# Antibody substitutions against the nitrite reductase small subunit

An arginine near the target's N terminus sits between the starting antibody's heavy and light chains and touches both. The target is the nitrite reductase (NADH) small subunit from Bacillales, and the binder is an antibody Fv. All structures and outcomes here are computed predictions about the interface, with nothing measured.

Target sequence: MSVTREMVKVMRLEELKPQIGKEVRVGDESVALFRLSNGEVRAVSNRCPHKNGPLAEGIVSGEFVFCPLHDWKISLTTGEVQKPDDGCIQTYETAVIDGYVYIGGLKEHEKHHPDR

Starting design: VH: QVQLVESGGGVVRPGRSLRLSCAASGFTLSDYLNNWVRQAPGKGLEWVAYIDFLGTKKYYRDSVKGRFTISRDDSKNTLYLQMNSLRTEDTAVYYCARETVIDPLNEDKEPGMDVWGLGTTVTVSS VL: DIVMTQSPLSLSVTPGEPASISCRSSQSLKNIFGFIKLDWYLQKPGHSPQLLIYLASKRASGVPDRFSGSGSGTEYTLKISRVEAEDVGVYYCMQSLEVPLTFGQGTKLEIK

The two are predicted to dock like this:
């Protein structure tokens, strides 16, 4: 099993205010960064599944962000759009090292597996 | 200024152990990924292992996994490679190399193995 | 494992003439952000390797502009527009997309 090793340095942690999202462009990707009230950092695709609304501009509540275009509620931890809407977004690994935020590869998450 | 210096190489018989050291000066090892790369006599370059910023994630080529251990002592700014159960095919010059990650915020940072040591020679022979 | 295949393995060049070295990867080297994780290194006789090209096409500091890298997907090329005596050595491509990191076999460049 191959292991991808991508880590990209994107901003100082102090520039990421709690509960206020920040867009960063990483190569070809637009990524939305969030600092949750518990201090944890989340990184997701900045493109809402509905009409590509900019998620970094959305209101944050708990682990969720609300897309500014139509208030789709999306988990910043799993990337899942919450009912009654449907869809998902990419989530990325994050790390904070010496006061800087890094974005890594795609974050693995599991909801359920058909074979289980 | 920016420098890596390897040491600890030598001539040993198969099955024995050696510990290589790589002392860094002019920069802090924990700000980078740090690699060991080796080169057998007359052969090409072969990646051996690397350790991440925090020193918690360690990766190895399959042929050394379980025998070699990469580690870092931040108080001494020194990278190590503990080589156990040495085999003749481990005979090589061993280089340490710092690796810069992609940093769009700083155009002066060049991702890749931008600083290499001079190498230390390990010979495993009967 | 990503296999890196270089050609030619040996190259003899008259000073002032161009040189071209190819590197083929067994899969795309573009990561999820679109960066191409391909480097070129030069190892001069008796010396440790030095970084020449990173991200497939960007020259490292201090590398003369006669060196250029290009390519995408699985095909990459290092070109030297006018070979000089100090360019002798062995050239390696390397992928850094996945563990294990892998080098091509090397291309030895000599002066005719």

Binder residues carry H: or L: for the heavy or light chain, while target residues, such as that arginine, R5, have no prefix. Numbering is sequential along each chain. Each variant is built on and compared with the working design, the best so far.

## L:F35Q

What happens when glutamine replaces this CDR-L1 phenylalanine?

L:F35Q ranks lower and is dropped. The ring lies against V26 and G27, whereas glutamine only grazes E6. A flexible, polar side chain probably covers this nonpolar patch less well.

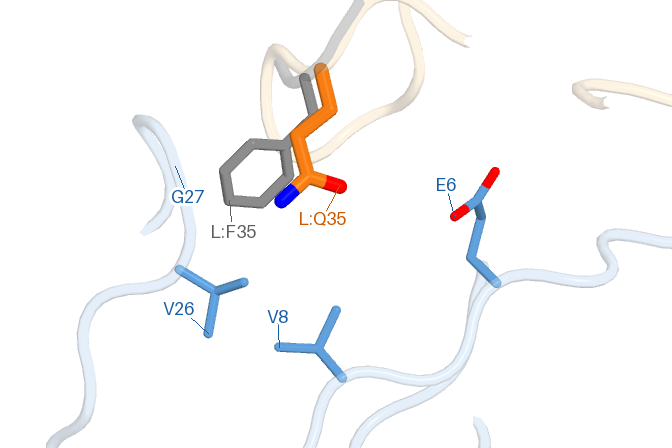
L:F35Q near E6, V8, V26 and G27, with the old side chain gray, the new one orange and target residues blue. Dashes in these pictures mark polar contacts in a single prediction; only those that persist from model to model count as bonds in the text.

## H:L33E

How does another acid near R5 fare?

H:L33E scores about level, so the working design stays. Like leucine, glutamate at this CDR-H1 position merely brushes R5 and forms no salt bridge. H:Y50 also loses its hydrogen bond to that arginine.

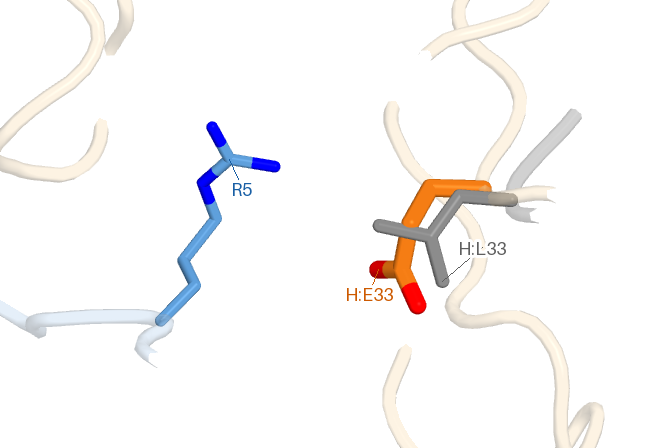
H:L33E beside R5.

## H:E99W and L:F33H

What do tryptophan in CDR-H3 and histidine in CDR-L1 do together?

H:E99W with L:F33H is less likely to bind, by the model, and neither is kept. Tryptophan gives up the salt bridge to R5. Histidine retains V26 and Y92 and hydrogen-bonds to E29 and the G104 backbone, but loses phenylalanine's packing with E6, V8 and I103. Either loss could be responsible.

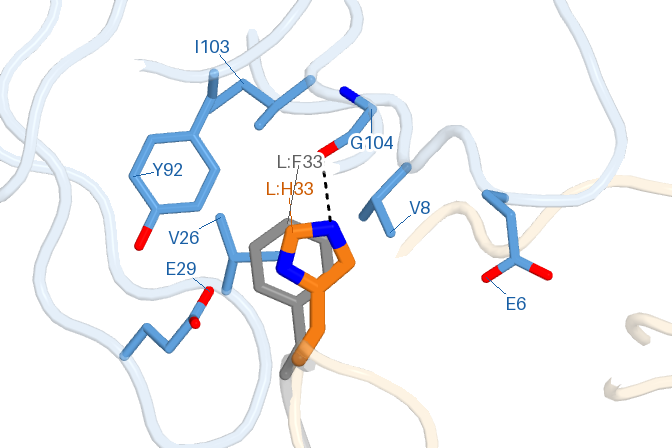
L:F33H among E6, V8, V26, E29, Y92, I103 and G104.

## H:F53L and L:N31T

How do leucine in CDR-H2 and threonine in CDR-L1 compare?

H:F53L with L:N31T ranks higher and becomes the working design. Leucine keeps the ring's contacts with I97 and Y102 and adds M7, perhaps fitting this hydrophobic surface better. Threonine touches and hydrogen-bonds to E6 as asparagine does. The pairing leaves their separate contributions unknown.

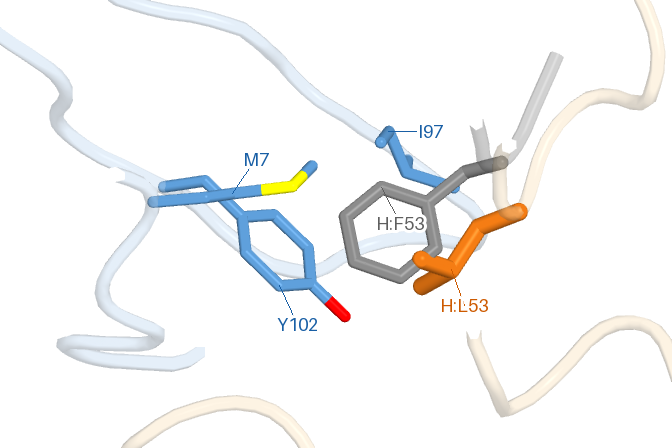
H:F53L with M7, I97 and Y102.

## H:I102G and L:T31N

What if CDR-H3 takes a glycine while asparagine returns to CDR-L1?

H:I102G with L:T31N scores far below the working design and is discarded. Glycine preserves the main-chain hydrogen bond with K9 but has no side chain to cover V8. Asparagine makes no lasting contact here, and L:S96 loses its bond to R5. This variant alone cannot apportion the damage.

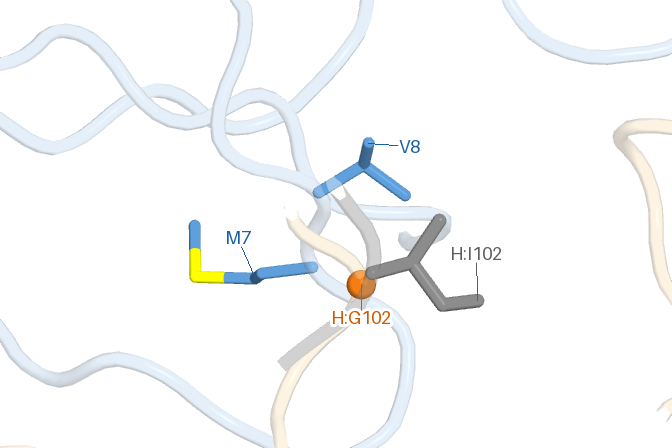
H:I102G next to M7 and V8.

## H:Y59W and L:L101W

How does the target's N-terminal loop respond to tryptophans?

H:Y59W with L:L101W ranks lower, so both are set aside. The CDR-H2 tyrosine rests on V3 and the CDR-L3 leucine on R5, but neither replacement settles against the target. H:Y50 also lets go of R5, suggesting that the added bulk disturbs the arginine's surroundings.

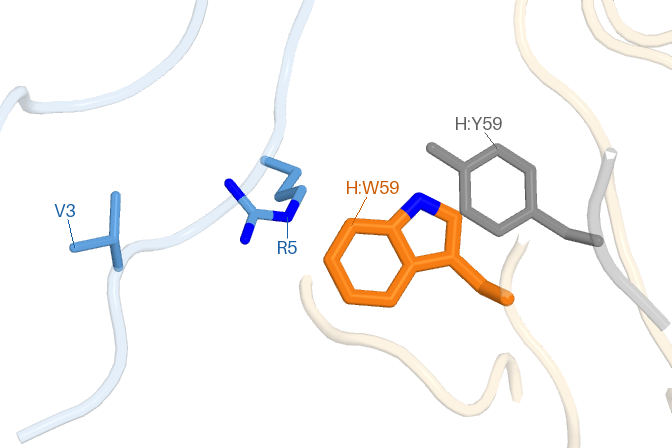
H:Y59W near V3 and R5.

## H:P104W and L:S96Q

What comes of larger side chains in both CDR3 loops?

The ranking hardly moves with H:P104W and L:S96Q, and neither is adopted. Tryptophan trades proline's V8 contact for R25 and V26, adding hydrogen bonds to the K9 and R25 backbones. Glutamine keeps serine's main-chain bond to R5. The contacts do not explain why these additions bring no gain.

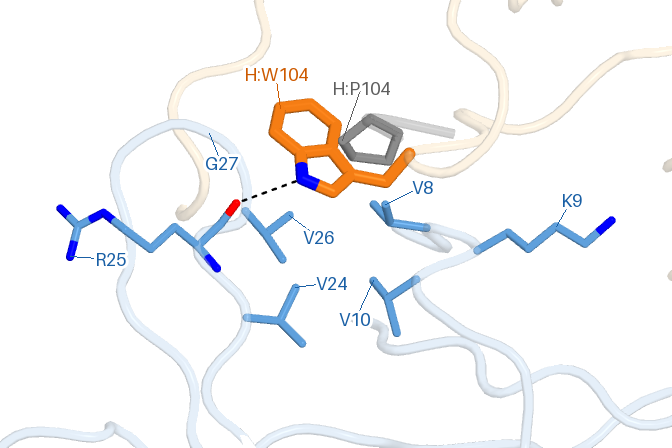
H:P104W with V8, K9, V10, R25 and V26.

## H:Y50K

What does lysine do in place of this CDR-H2 tyrosine?

By the model, H:Y50K is far less likely to bind, and tyrosine stays. Tyrosine both leans on R5 and hydrogen-bonds to it, while lysine only skims T4. The H:E99 salt bridge and the L:S96 bond to R5 vanish too. Removing the ring and placing a positive charge near arginine plausibly disrupts the whole pocket.

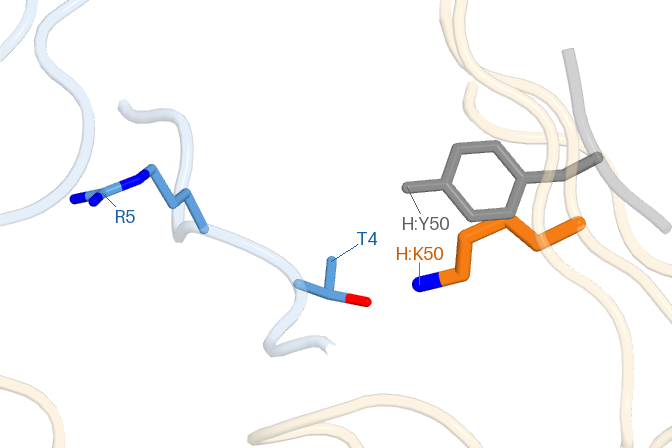
H:Y50K beside T4 and R5.

## H:I102G

What does the CDR-H3 glycine do alone?

H:I102G ranks far lower and is rejected. Both the V8 packing and the main-chain bond with K9 disappear. This substitution is therefore enough for a large drop without L:T31N. Isoleucine probably buries V8 and steadies the loop against the target strand, which flexible glycine does poorly.

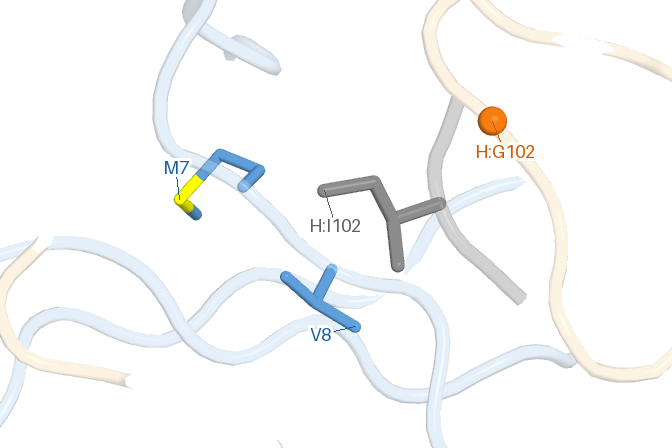
H:I102G with M7 and V8.

## H:Y59K and L:L97D

How do new charges fare along the N-terminal loop?

H:Y59K with L:L97D roughly ties the working design, which is retained. Lysine loses tyrosine's hold on V3. In CDR-L3, aspartate lacks leucine's main-chain bond with R5 and only lightly meets V3, T4 and R5. H:L105 gains V10 and Y100, which may offset these losses.

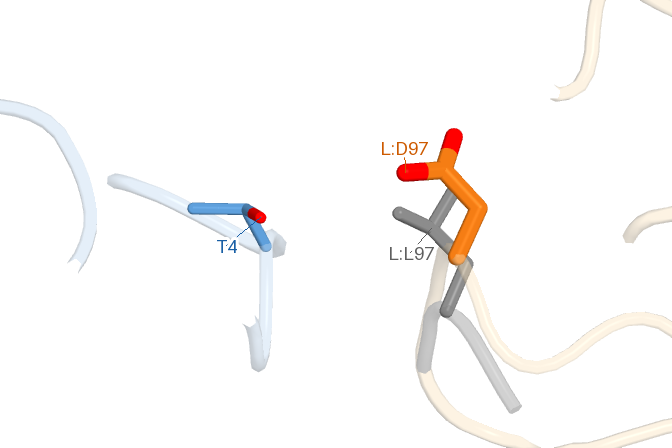
L:L97D beside T4.

## H:D31L and H:P104N

What follows from leucine in CDR-H1 and asparagine in CDR-H3?

H:D31L with H:P104N scores above the working design, and both are carried forward. Leucine removes a negative charge close to D98, probably easing repulsion. Asparagine keeps the V8 contact and adds hydrogen bonds to the K9 and R25 backbones; unlike proline, it has a backbone NH to donate. Tryptophan makes similar bonds in a variant that only ties, so those bonds alone may not explain the gain.

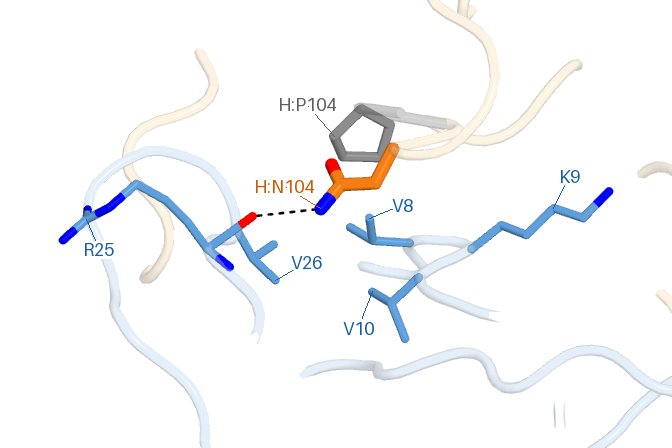
H:P104N among V8, K9, V10, R25 and V26.

## L:T31N

What happens when the CDR-L1 asparagine returns by itself?

L:T31N is more likely to bind, by the model, and joins the working design. Asparagine still lies against E6, though without threonine's hydrogen bond. Nearby, L:I32 gains E6 and L:F33 gains V8, so the benefit may come from how the whole loop sits.

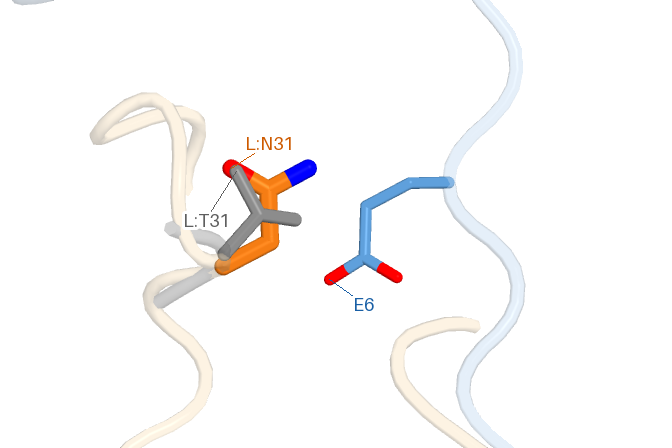
L:T31N next to E6.

## H:S30M and H:L105T

How do methionine in CDR-H1 and threonine in CDR-H3 affect the design?

H:S30M with H:L105T ranks about the same and is not taken up. Methionine, like serine, only grazes I97. Threonine keeps leucine's contacts with V10, M11 and Y100, suggesting that a smaller, partly polar residue can serve there.

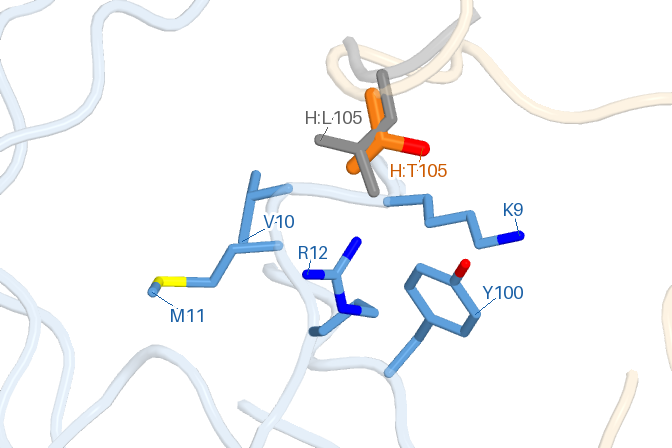
H:L105T with K9, V10, M11, R12 and Y100.

## H:V101L

What difference does an extra carbon make at this CDR-H3 position?

H:V101L scores below the working design, so valine remains. Both residues meet M7 and Y102, leaving the drop unexplained by contacts. The compact, beta-branched valine may simply suit the space or the loop's shape better.

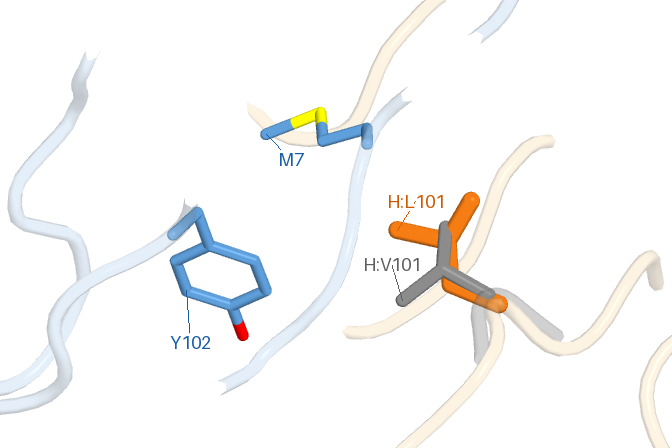
H:V101L beside M7 and Y102.

## H:L31Y and H:V101A

What results from tyrosine in CDR-H1 with alanine in CDR-H3?

H:L31Y with H:V101A ranks lower, and neither is kept. Tyrosine preserves leucine's contact with D98 and adds a hydrogen bond, while alanine keeps M7 but no longer reaches Y102. That lost packing is a plausible cause, though tyrosine is not tested separately.

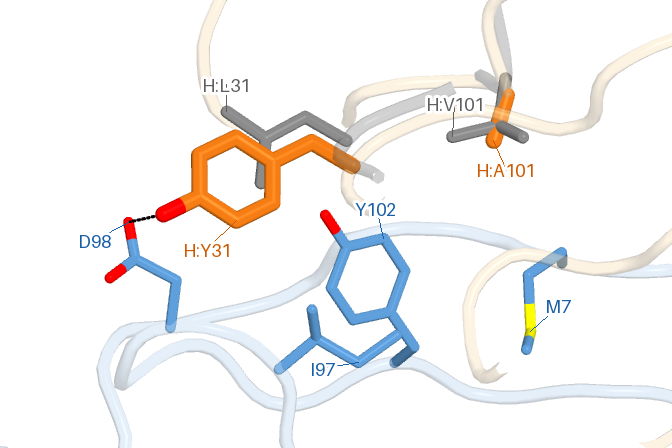
H:L31Y and H:V101A with M7, I97, D98 and Y102.

## The design with H:D31L, H:F53L and H:P104N

The best design overall carries these heavy-chain substitutions, with the light chain back at its starting sequence. It ranks far higher than the start, and its interface is predicted with confidence.

Final design: VH: QVQLVESGGGVVRPGRSLRLSCAASGFTLSLYLNNWVRQAPGKGLEWVAYIDLLGTKKYYRDSVKGRFTISRDDSKNTLYLQMNSLRTEDTAVYYCARETVIDNLNEDKEPGMDVWGLGTTVTVSS VL: DIVMTQSPLSLSVTPGEPASISCRSSQSLKNIFGFIKLDWYLQKPGHSPQLLIYLASKRASGVPDRFSGSGSGTEYTLKISRVEAEDVGVYYCMQSLEVPLTFGQGTKLEIK

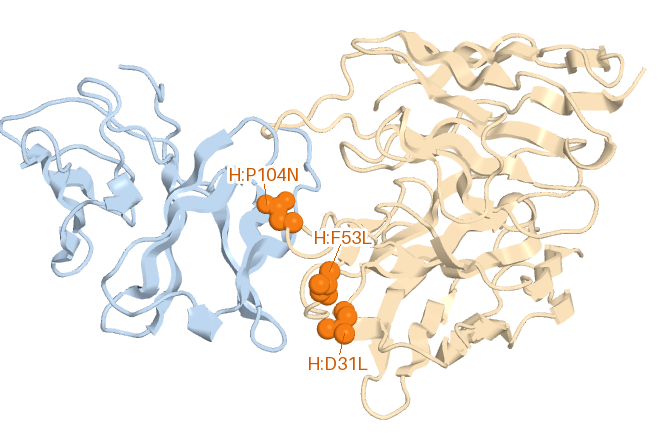
The final complex, with the target pale blue, the binder pale orange and side chains that differ from the start as orange spheres.

## What does this target want from a binder?

Around R5, the predictions favor a hydrogen-bonding aromatic at H:Y50, an acid at H:E99 and a moderately sized aliphatic residue at L:L101, although the last two are changed only in pairs. Along the strand from V8 to M11, they favor a branched hydrophobic residue at H:I102, with main-chain bonds to K9 from it and H:N104. The acidic H:D103 also pairs with K9 but is never varied.

Nonpolar surfaces are best matched, in the model, by aromatic rings at L:F33 and L:F35 around V26, compact H:V101 against M7 and Y102, and H:L53 against I97 and Y102. The top design also places uncharged H:L31 beside D98 and L:N31 beside E6.

The predictions argue most strongly against lysine in place of H:Y50 and glycine in place of H:I102. They also disfavor resizing H:V101, more polar replacements for the CDR-L1 phenylalanines, and the variants that bring tryptophans near R5.